Side-chain edits in a minibinder against a DUF7041 domain protein

The target is a DUF7041 domain-containing protein from Nephilidae, possibly a single domain of it: MEDISAVKIPAFVSSDPTLWFGMLESTFELAIPKPITDERTKYNYCVAHLSPVAAMAVRDVILSPGSTNPYSKLKEEVMPDAVKVKARKFANF

The starting binder has 78 residues: MEEEIEEIKEMIEMMEGLLEDLQRMMRANNDEDDELMRQALANLIQSLKKEIAKLKKLLKELEAKAKAAGKKKKKKKQ

Backbone model:
């Protein structure tokens, strides 16, 4: 599995990145012949399918290879709304 | 109208900067063991080129509207 097109990645959902990452992670779990678990492999699939605007928002992560957990870092940077949703949820308690 | 034109110009410049950086990163890496990374960068580069072309087309349209609104007269060829 060394071809970027071997896995059918869903189109990036800029209005709901949480949904897109959910679909992406399901795709990794169901991958043939075995689930994709490698952080660097997941990172590369993300980078290949980011929208140009999203890529600009996380350009520092993309341009700084060698991170220990590159997929997790990229996911955190793309999802600022997830941090907002958490803060708002706690405020409603 | 002039604010929108300037914003689009700035976005194009930023995207062209990222495009150049990605192309440099792809050439400098020379890591044949990371073929998936090279393919991922190539996909993103292609996507950026398409978006830059779209923005440049939009910019031309807005500049044409600004010319009409500014009532700029076409210079006579004499």
């Amino acid at each position: 599995m060394e071809d970027i097109s071997a896995v059918k990645i869903p189109a990036f959902v800029s209005s709901d990145p949480t949904l897109w990452f959910g679909m992406l992670e399901s795709t990794f779990e169901l991958a043939i012949p075995k689930p994709i678990t490698d952080e660097r492999t997941k990172y590369n699939y993300c980078v290949a399918h980011l929208s140009p605007v999203a890529a600009m928002a996380v350009r520092d992560v993309i341009l700084s290879p060698g991170s220990t957990n590159p997929y997790s870092k990229l996911k955190e940077e793309v999802m600022p709304d997830a941090v907002k949703v958490k803060a708002r949820k706690f405020a409603n308690f | 109208m002039e604010e929108e034109i300037e914003e689009i110009k700035e976005m194009i410049e930023m995207m062209e900067g990222l495009l150049e950086d990605l192309q440099r990163m792809m050439r400098a890496n020379n890591d044949e063991d990371d073929e998936l990374m090279r393919q991922a960068l190539a996909n993103l580069i292609q996507s950026l080129k398409k978006e830059i072309a779209k923005l440049k087309k939009l910019l031309k349209e807005l500049e044409a509207k600004a010319k009409a609104a500014g009532k700029k007269k076409k210079k006579k060829k004499q």

Binder helix 1 lies against target P52, A55, M56, R59, L63 and P65. Helix 2 runs from target I4, T41 and N44 past A48 to P52, and a binder loop reaches target R40. All structures and outcomes here are model predictions, untested by experiment. Each variant is made from and compared with the template, the best design so far.

The variant with D to G at position 34 and Q to N at position 39 is predicted to engage the target as strongly as the template does. Loop residue 34 loses its salt bridge to target R40, and the shorter amide on helix 2 no longer touches target I4 or hydrogen bonds to its backbone. Both interactions seem dispensable here, and the template stays.

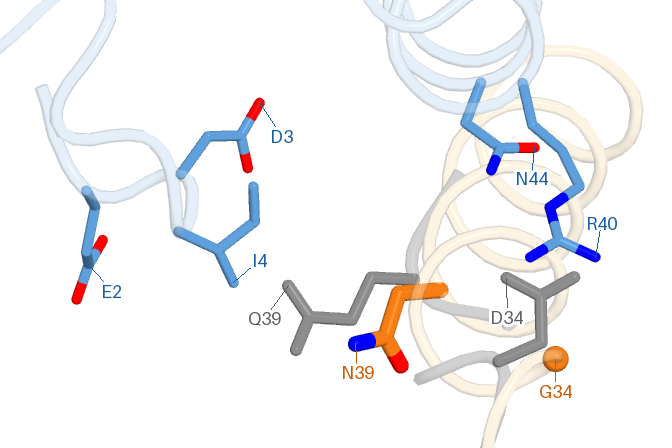
Edits D to G at position 34 and Q to N at position 39 near target I4 and R40, with old side chains gray, new ones orange and target residues blue. Each close-up shows one of several predicted models, with close polar atoms joined by dashes; the description keeps to bonds found in a majority of the models.

L to E at position 18 and D to I at position 21, placed in the template, shift predicted binding sharply for the worse. No reliable bound arrangement emerges. On helix 1, L18 rests against target A55, M56 and L63, and D21 pairs with target R59. A carboxylate probably suits that nonpolar patch poorly, although the edits are not separated.

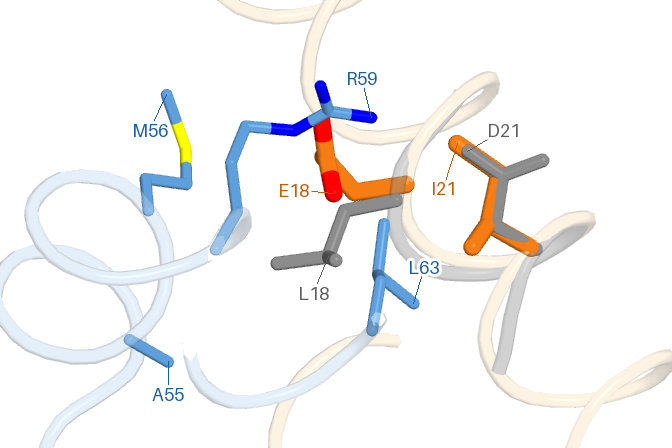
Edits L to E at position 18 and D to I at position 21, overlaid on the earlier pose by target A55, M56, R59 and L63.

With L to V at position 36 and L to E at position 48, predicted binding deteriorates. On helix 2, the shorter valine keeps target I4 and N44 but loses T41, while glutamate brings a charge against the nonpolar ring of target P52. Binder L18 also loses target L63. Either edit could be responsible.

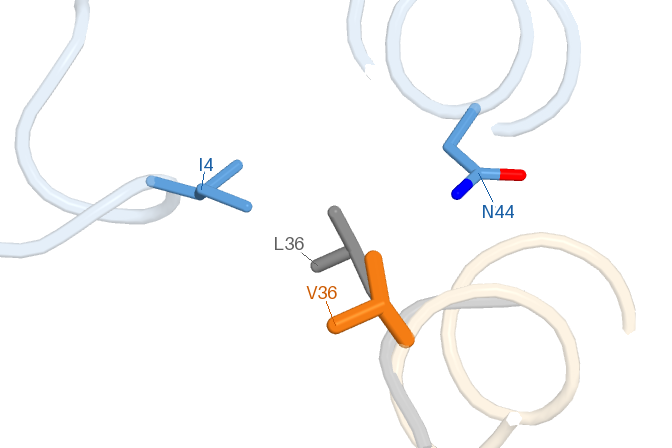
Edit L to V at position 36 beside target I4 and N44, with the old binder overlaid on the new pose.

After D to N at position 21, N to T at position 43 and S to V at position 47, modelled binding falls steeply. The complex is too uncertain to interpret. The edits remove the charge facing target R59 and put β-branched residues, which helices tend to disfavor, near target A48 and P52.

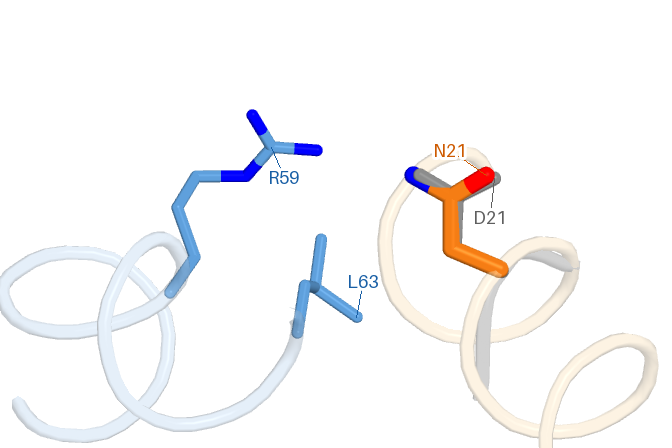
Edit D to N at position 21, with target R59 and L63.

The combination of D to M at position 34 and Q to R at position 39 matches the template in predicted binding. Methionine only grazes target R40, while arginine trades the hydrogen bond to target I4 for a salt bridge with target D3. The exchanges may offset each other, and neither edit is kept.

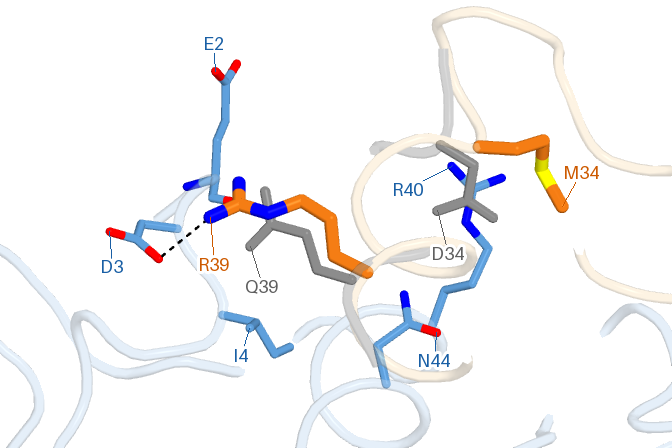
Edits D to M at position 34 and Q to R at position 39, near target D3, I4 and R40.

M to L at position 15, L to W at position 18 and D to Y at position 34 appear to impair predicted binding severely. The binder has no dependable placement. In the template, M15 covers target P52 and M56, with L18 alongside. Tryptophan may be too bulky there, but its effect is not isolated.

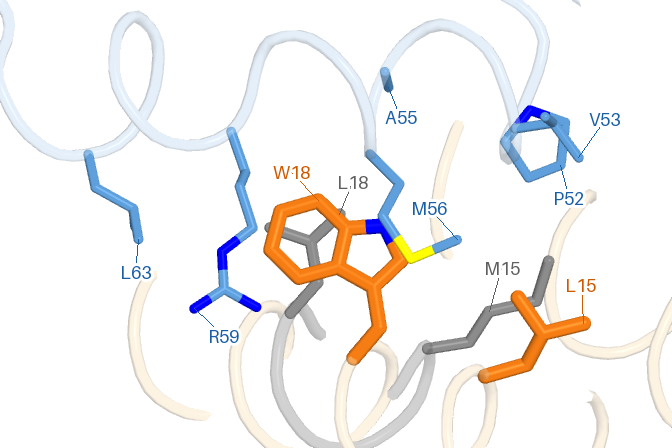
Edits M to L at position 15 and L to W at position 18, facing target P52, A55, M56 and L63.

The variant with D to L at position 34 and L to F at position 36 is expected to engage the target about as well as the template. Phenylalanine keeps leucine's contacts with target I4, T41 and N44, suggesting room for a larger hydrophobe. Losing the bridge to target R40 again has no evident cost. The template is unchanged.

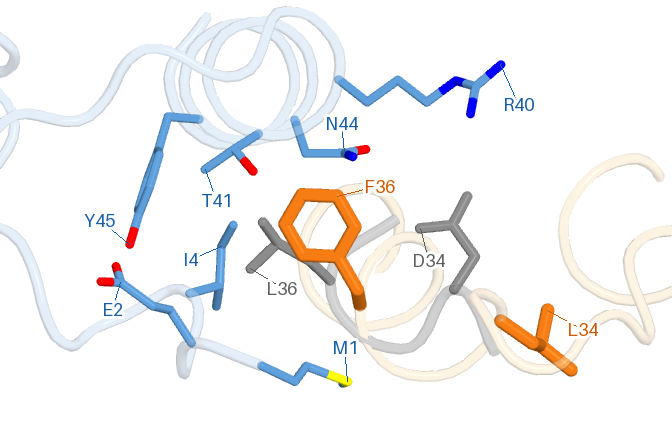
Edits D to L at position 34 and L to F at position 36, near target I4, R40, T41 and N44.

Introducing M to F at position 15, L to F at position 18 and N to M at position 43 shifts predicted binding favorably. F15 adds target V53 to P52 and M56, F18 adds target R59, and M43 spans target A48 and I4. Binder Q39 gains a hydrogen bond to the backbone of target E2. Broader nonpolar coverage plausibly outweighs the loss of binder D21's salt bridge and binder M14's contact with target M56. All three edits enter the template.

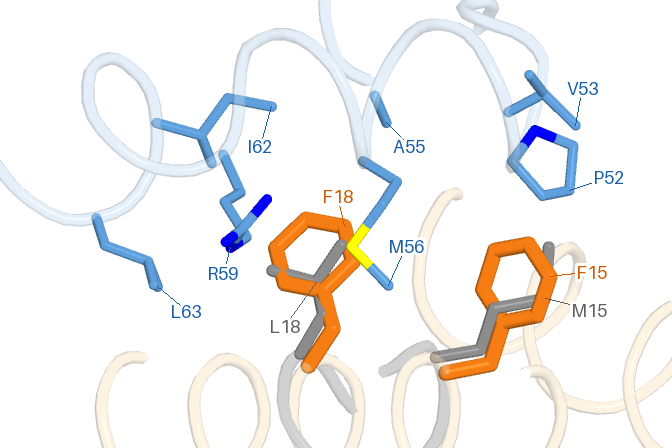
Edits M to F at position 15 and L to F at position 18, against target P52, V53, M56 and R59.

With D to E at position 34 and A to D at position 40, computed binding deteriorates greatly. E34 does not hold the bridge to target R40. D40 occupies alanine's place against target N44 and A48, and binder L36 loses target I4, T41 and N44. Since that bridge has been expendable, a larger, charged residue in this close fit is the likelier cause.

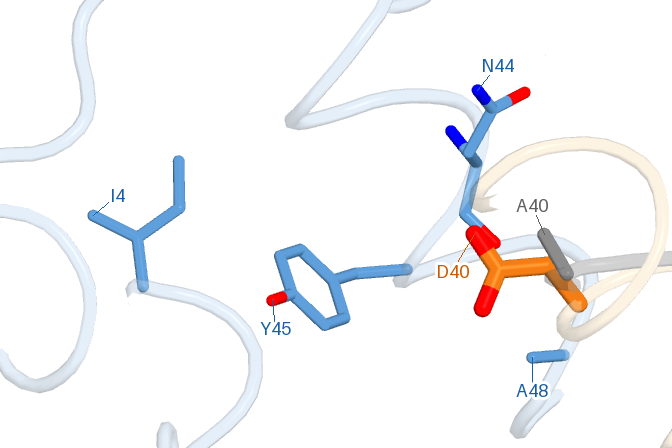
Edit A to D at position 40, beside target N44 and A48.

After E to D at position 7, L to M at position 36 and K to R at position 54, predicted binding remains comparable. Flexible M36 exchanges target E2 for Y45 and retains I4, T41 and N44. Position 7 on helix 1 makes no lasting contact either way, and R54 on helix 2 merely brushes target F93. None is retained.

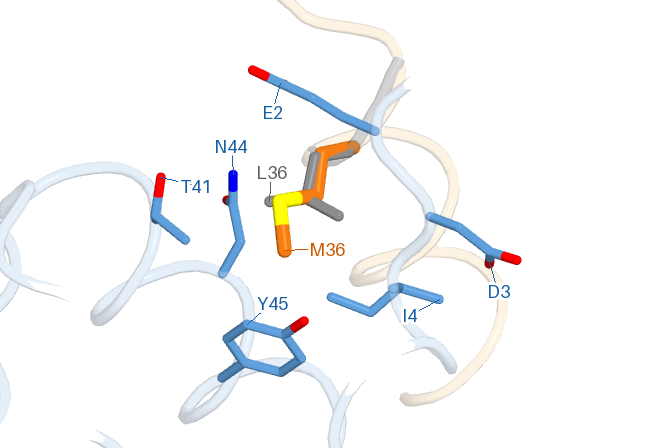
Edit L to M at position 36, among target I4, T41, N44 and Y45.

The set of F to Y at position 18, L to A at position 36 and M to L at position 43 underperforms the template in predicted binding. Y18 and L43 preserve the earlier contacts, and tyrosine adds a hydrogen bond to the backbone of target A55. Alanine, however, scarcely reaches target I4 and N44, and binder Q39 loses its hydrogen bonds. As with valine, too little bulk at position 36 is a plausible explanation.

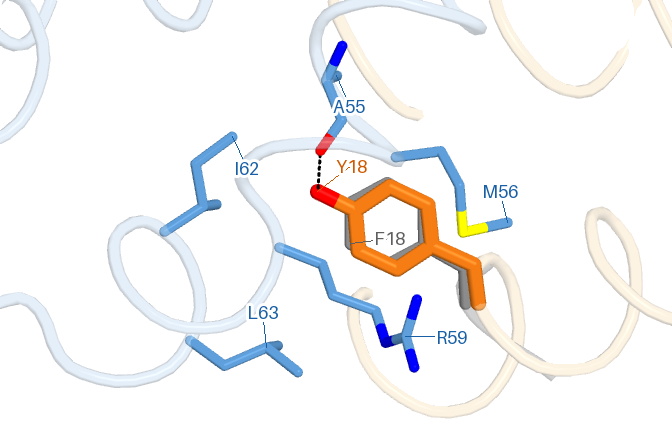
Edit F to Y at position 18, with target A55, M56, R59 and L63.

F to P at position 18, L to N at position 22 and E to L at position 32 appear to weaken predicted binding drastically. No credible complex results. Positions 22 and 32 are marginal to the template's interface, whereas proline removes the ring against target A55, M56, R59 and L63 and probably disrupts helix 1.

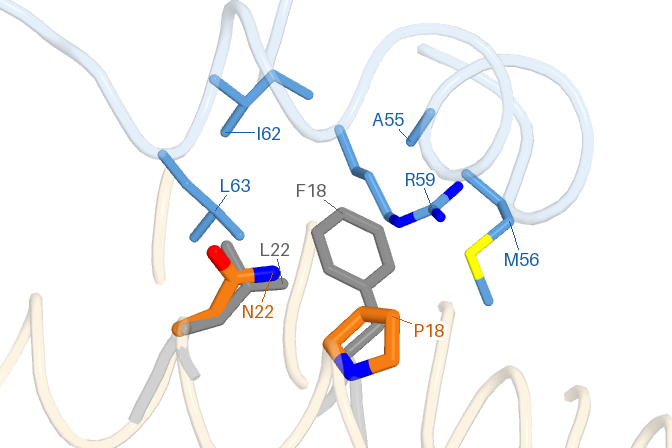
Edits F to P at position 18 and L to N at position 22, overlaid on the earlier pose near target M56, I62 and L63.

The variant with L to M at position 36 and M to R at position 37 is predicted to engage the target much as the template does. M36 again adds target Y45, and helix 2 residue 37 only skims target N44 before and after. Binder M25 loses target P65. Methionine seems an equivalent of leucine at position 36, and the template stands.

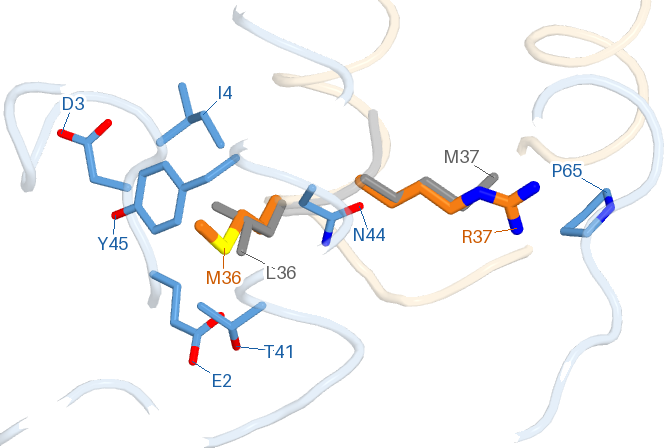
Edits L to M at position 36 and M to R at position 37, near target I4, N44 and Y45.

M to E at position 14 and M to R at position 37 leave predicted binding about where it was. On helix 1, E14 leans on target M56, which methionine hardly reached. R37 approaches the like charge of target R40 without a clear net penalty, perhaps because it is peripheral. Neither edit is adopted.

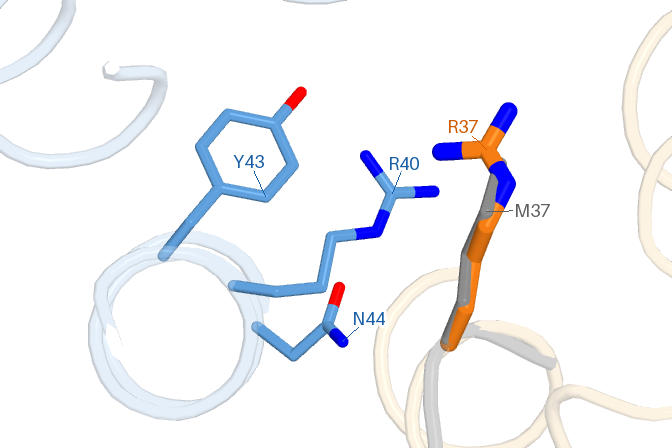
Edit M to R at position 37, with target R40, Y43 and N44.

With F to L at position 15, M to F at position 37 and Q to N at position 39, predicted binding declines. L15 keeps target M56 but loses P52 and V53, and N39 loses the backbone hydrogen bonds, although F37 gains target Y43 and N44. Asparagine was tolerated at position 39 in the earlier template, so the smaller side chain at position 15 is the stronger suspect.

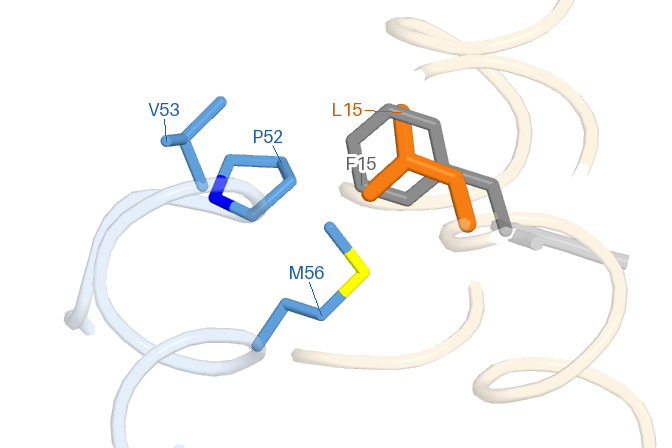
Edit F to L at position 15, facing target P52, V53 and M56.

After F to L at position 18, M to K at position 25 and L to A at position 58, modelled binding stays comparable. L18 retains only target A55 and M56. K25, on helix 1, gives up target P65 but hydrogen bonds to the backbone of target L63, possibly compensating. Position 58 has no stable contact in either form. The ring at position 18 thus seems replaceable in this combination, but the template is kept.

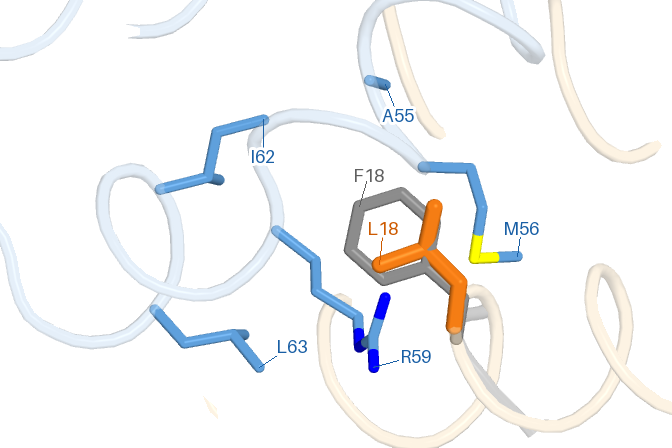
Edit F to L at position 18, with target A55, M56, R59 and L63.

The pair M to V at position 11 and K to R at position 54 outperforms the template in predicted binding. Neither position previously held the target. V11, on helix 1, now nestles against target K89, F90 and F93, and R54 hydrogen bonds to the backbone of F93. Binder I8 and M14 contact target F93 and F90, respectively, and binder E10 forms a salt bridge with target K89. An earlier set containing R54 gave no gain, suggesting that compact valine, alone or with arginine, lets the target's C-terminal segment dock. Both edits are kept.

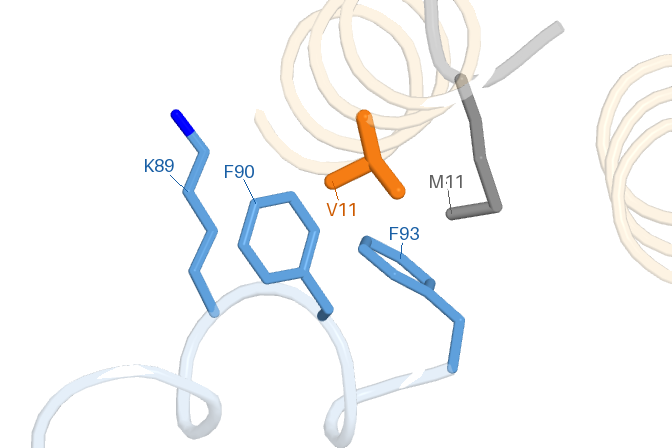
Edit M to V at position 11, against target K89, F90 and F93.

This variant is the best overall, with a confidently modelled interface and predicted binding far better than at the start. It carries V11, F15, F18, M43 and R54: MEEEIEEIKEVIEMFEGFLEDLQRMMRANNDEDDELMRQALAMLIQSLKKEIARLKKLLKELEAKAKAAGKKKKKKKQ

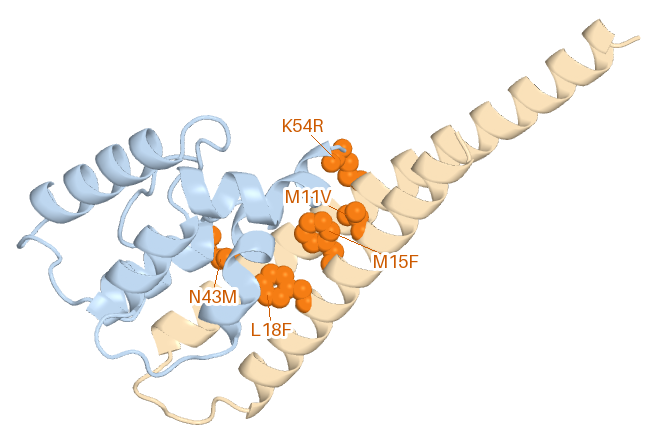
The final complex, with the target pale blue, the binder pale orange and side chains that differ from the start as orange spheres.

The predictions favor a largely nonpolar binder face, although every edit was assessed in combination. On helix 1, they favor valine at position 11 against target F90 and F93, phenylalanine at 15 over target P52, V53 and M56, and phenylalanine or leucine at 18 by target A55 and M56. On helix 2, they favor a sizeable hydrophobe at 36 against target I4, T41 and N44, alanine at 40, methionine at 43 by target A48, leucine at 48 by target P52, and arginine at 54 near target F93. The polar contacts of binder positions 34 and 39 seem more negotiable. Changes to avoid, judging from the poorer variants, are acidic residues at 18, 40 or 48, proline or tryptophan at 18, leucine at 15, and small side chains at 36.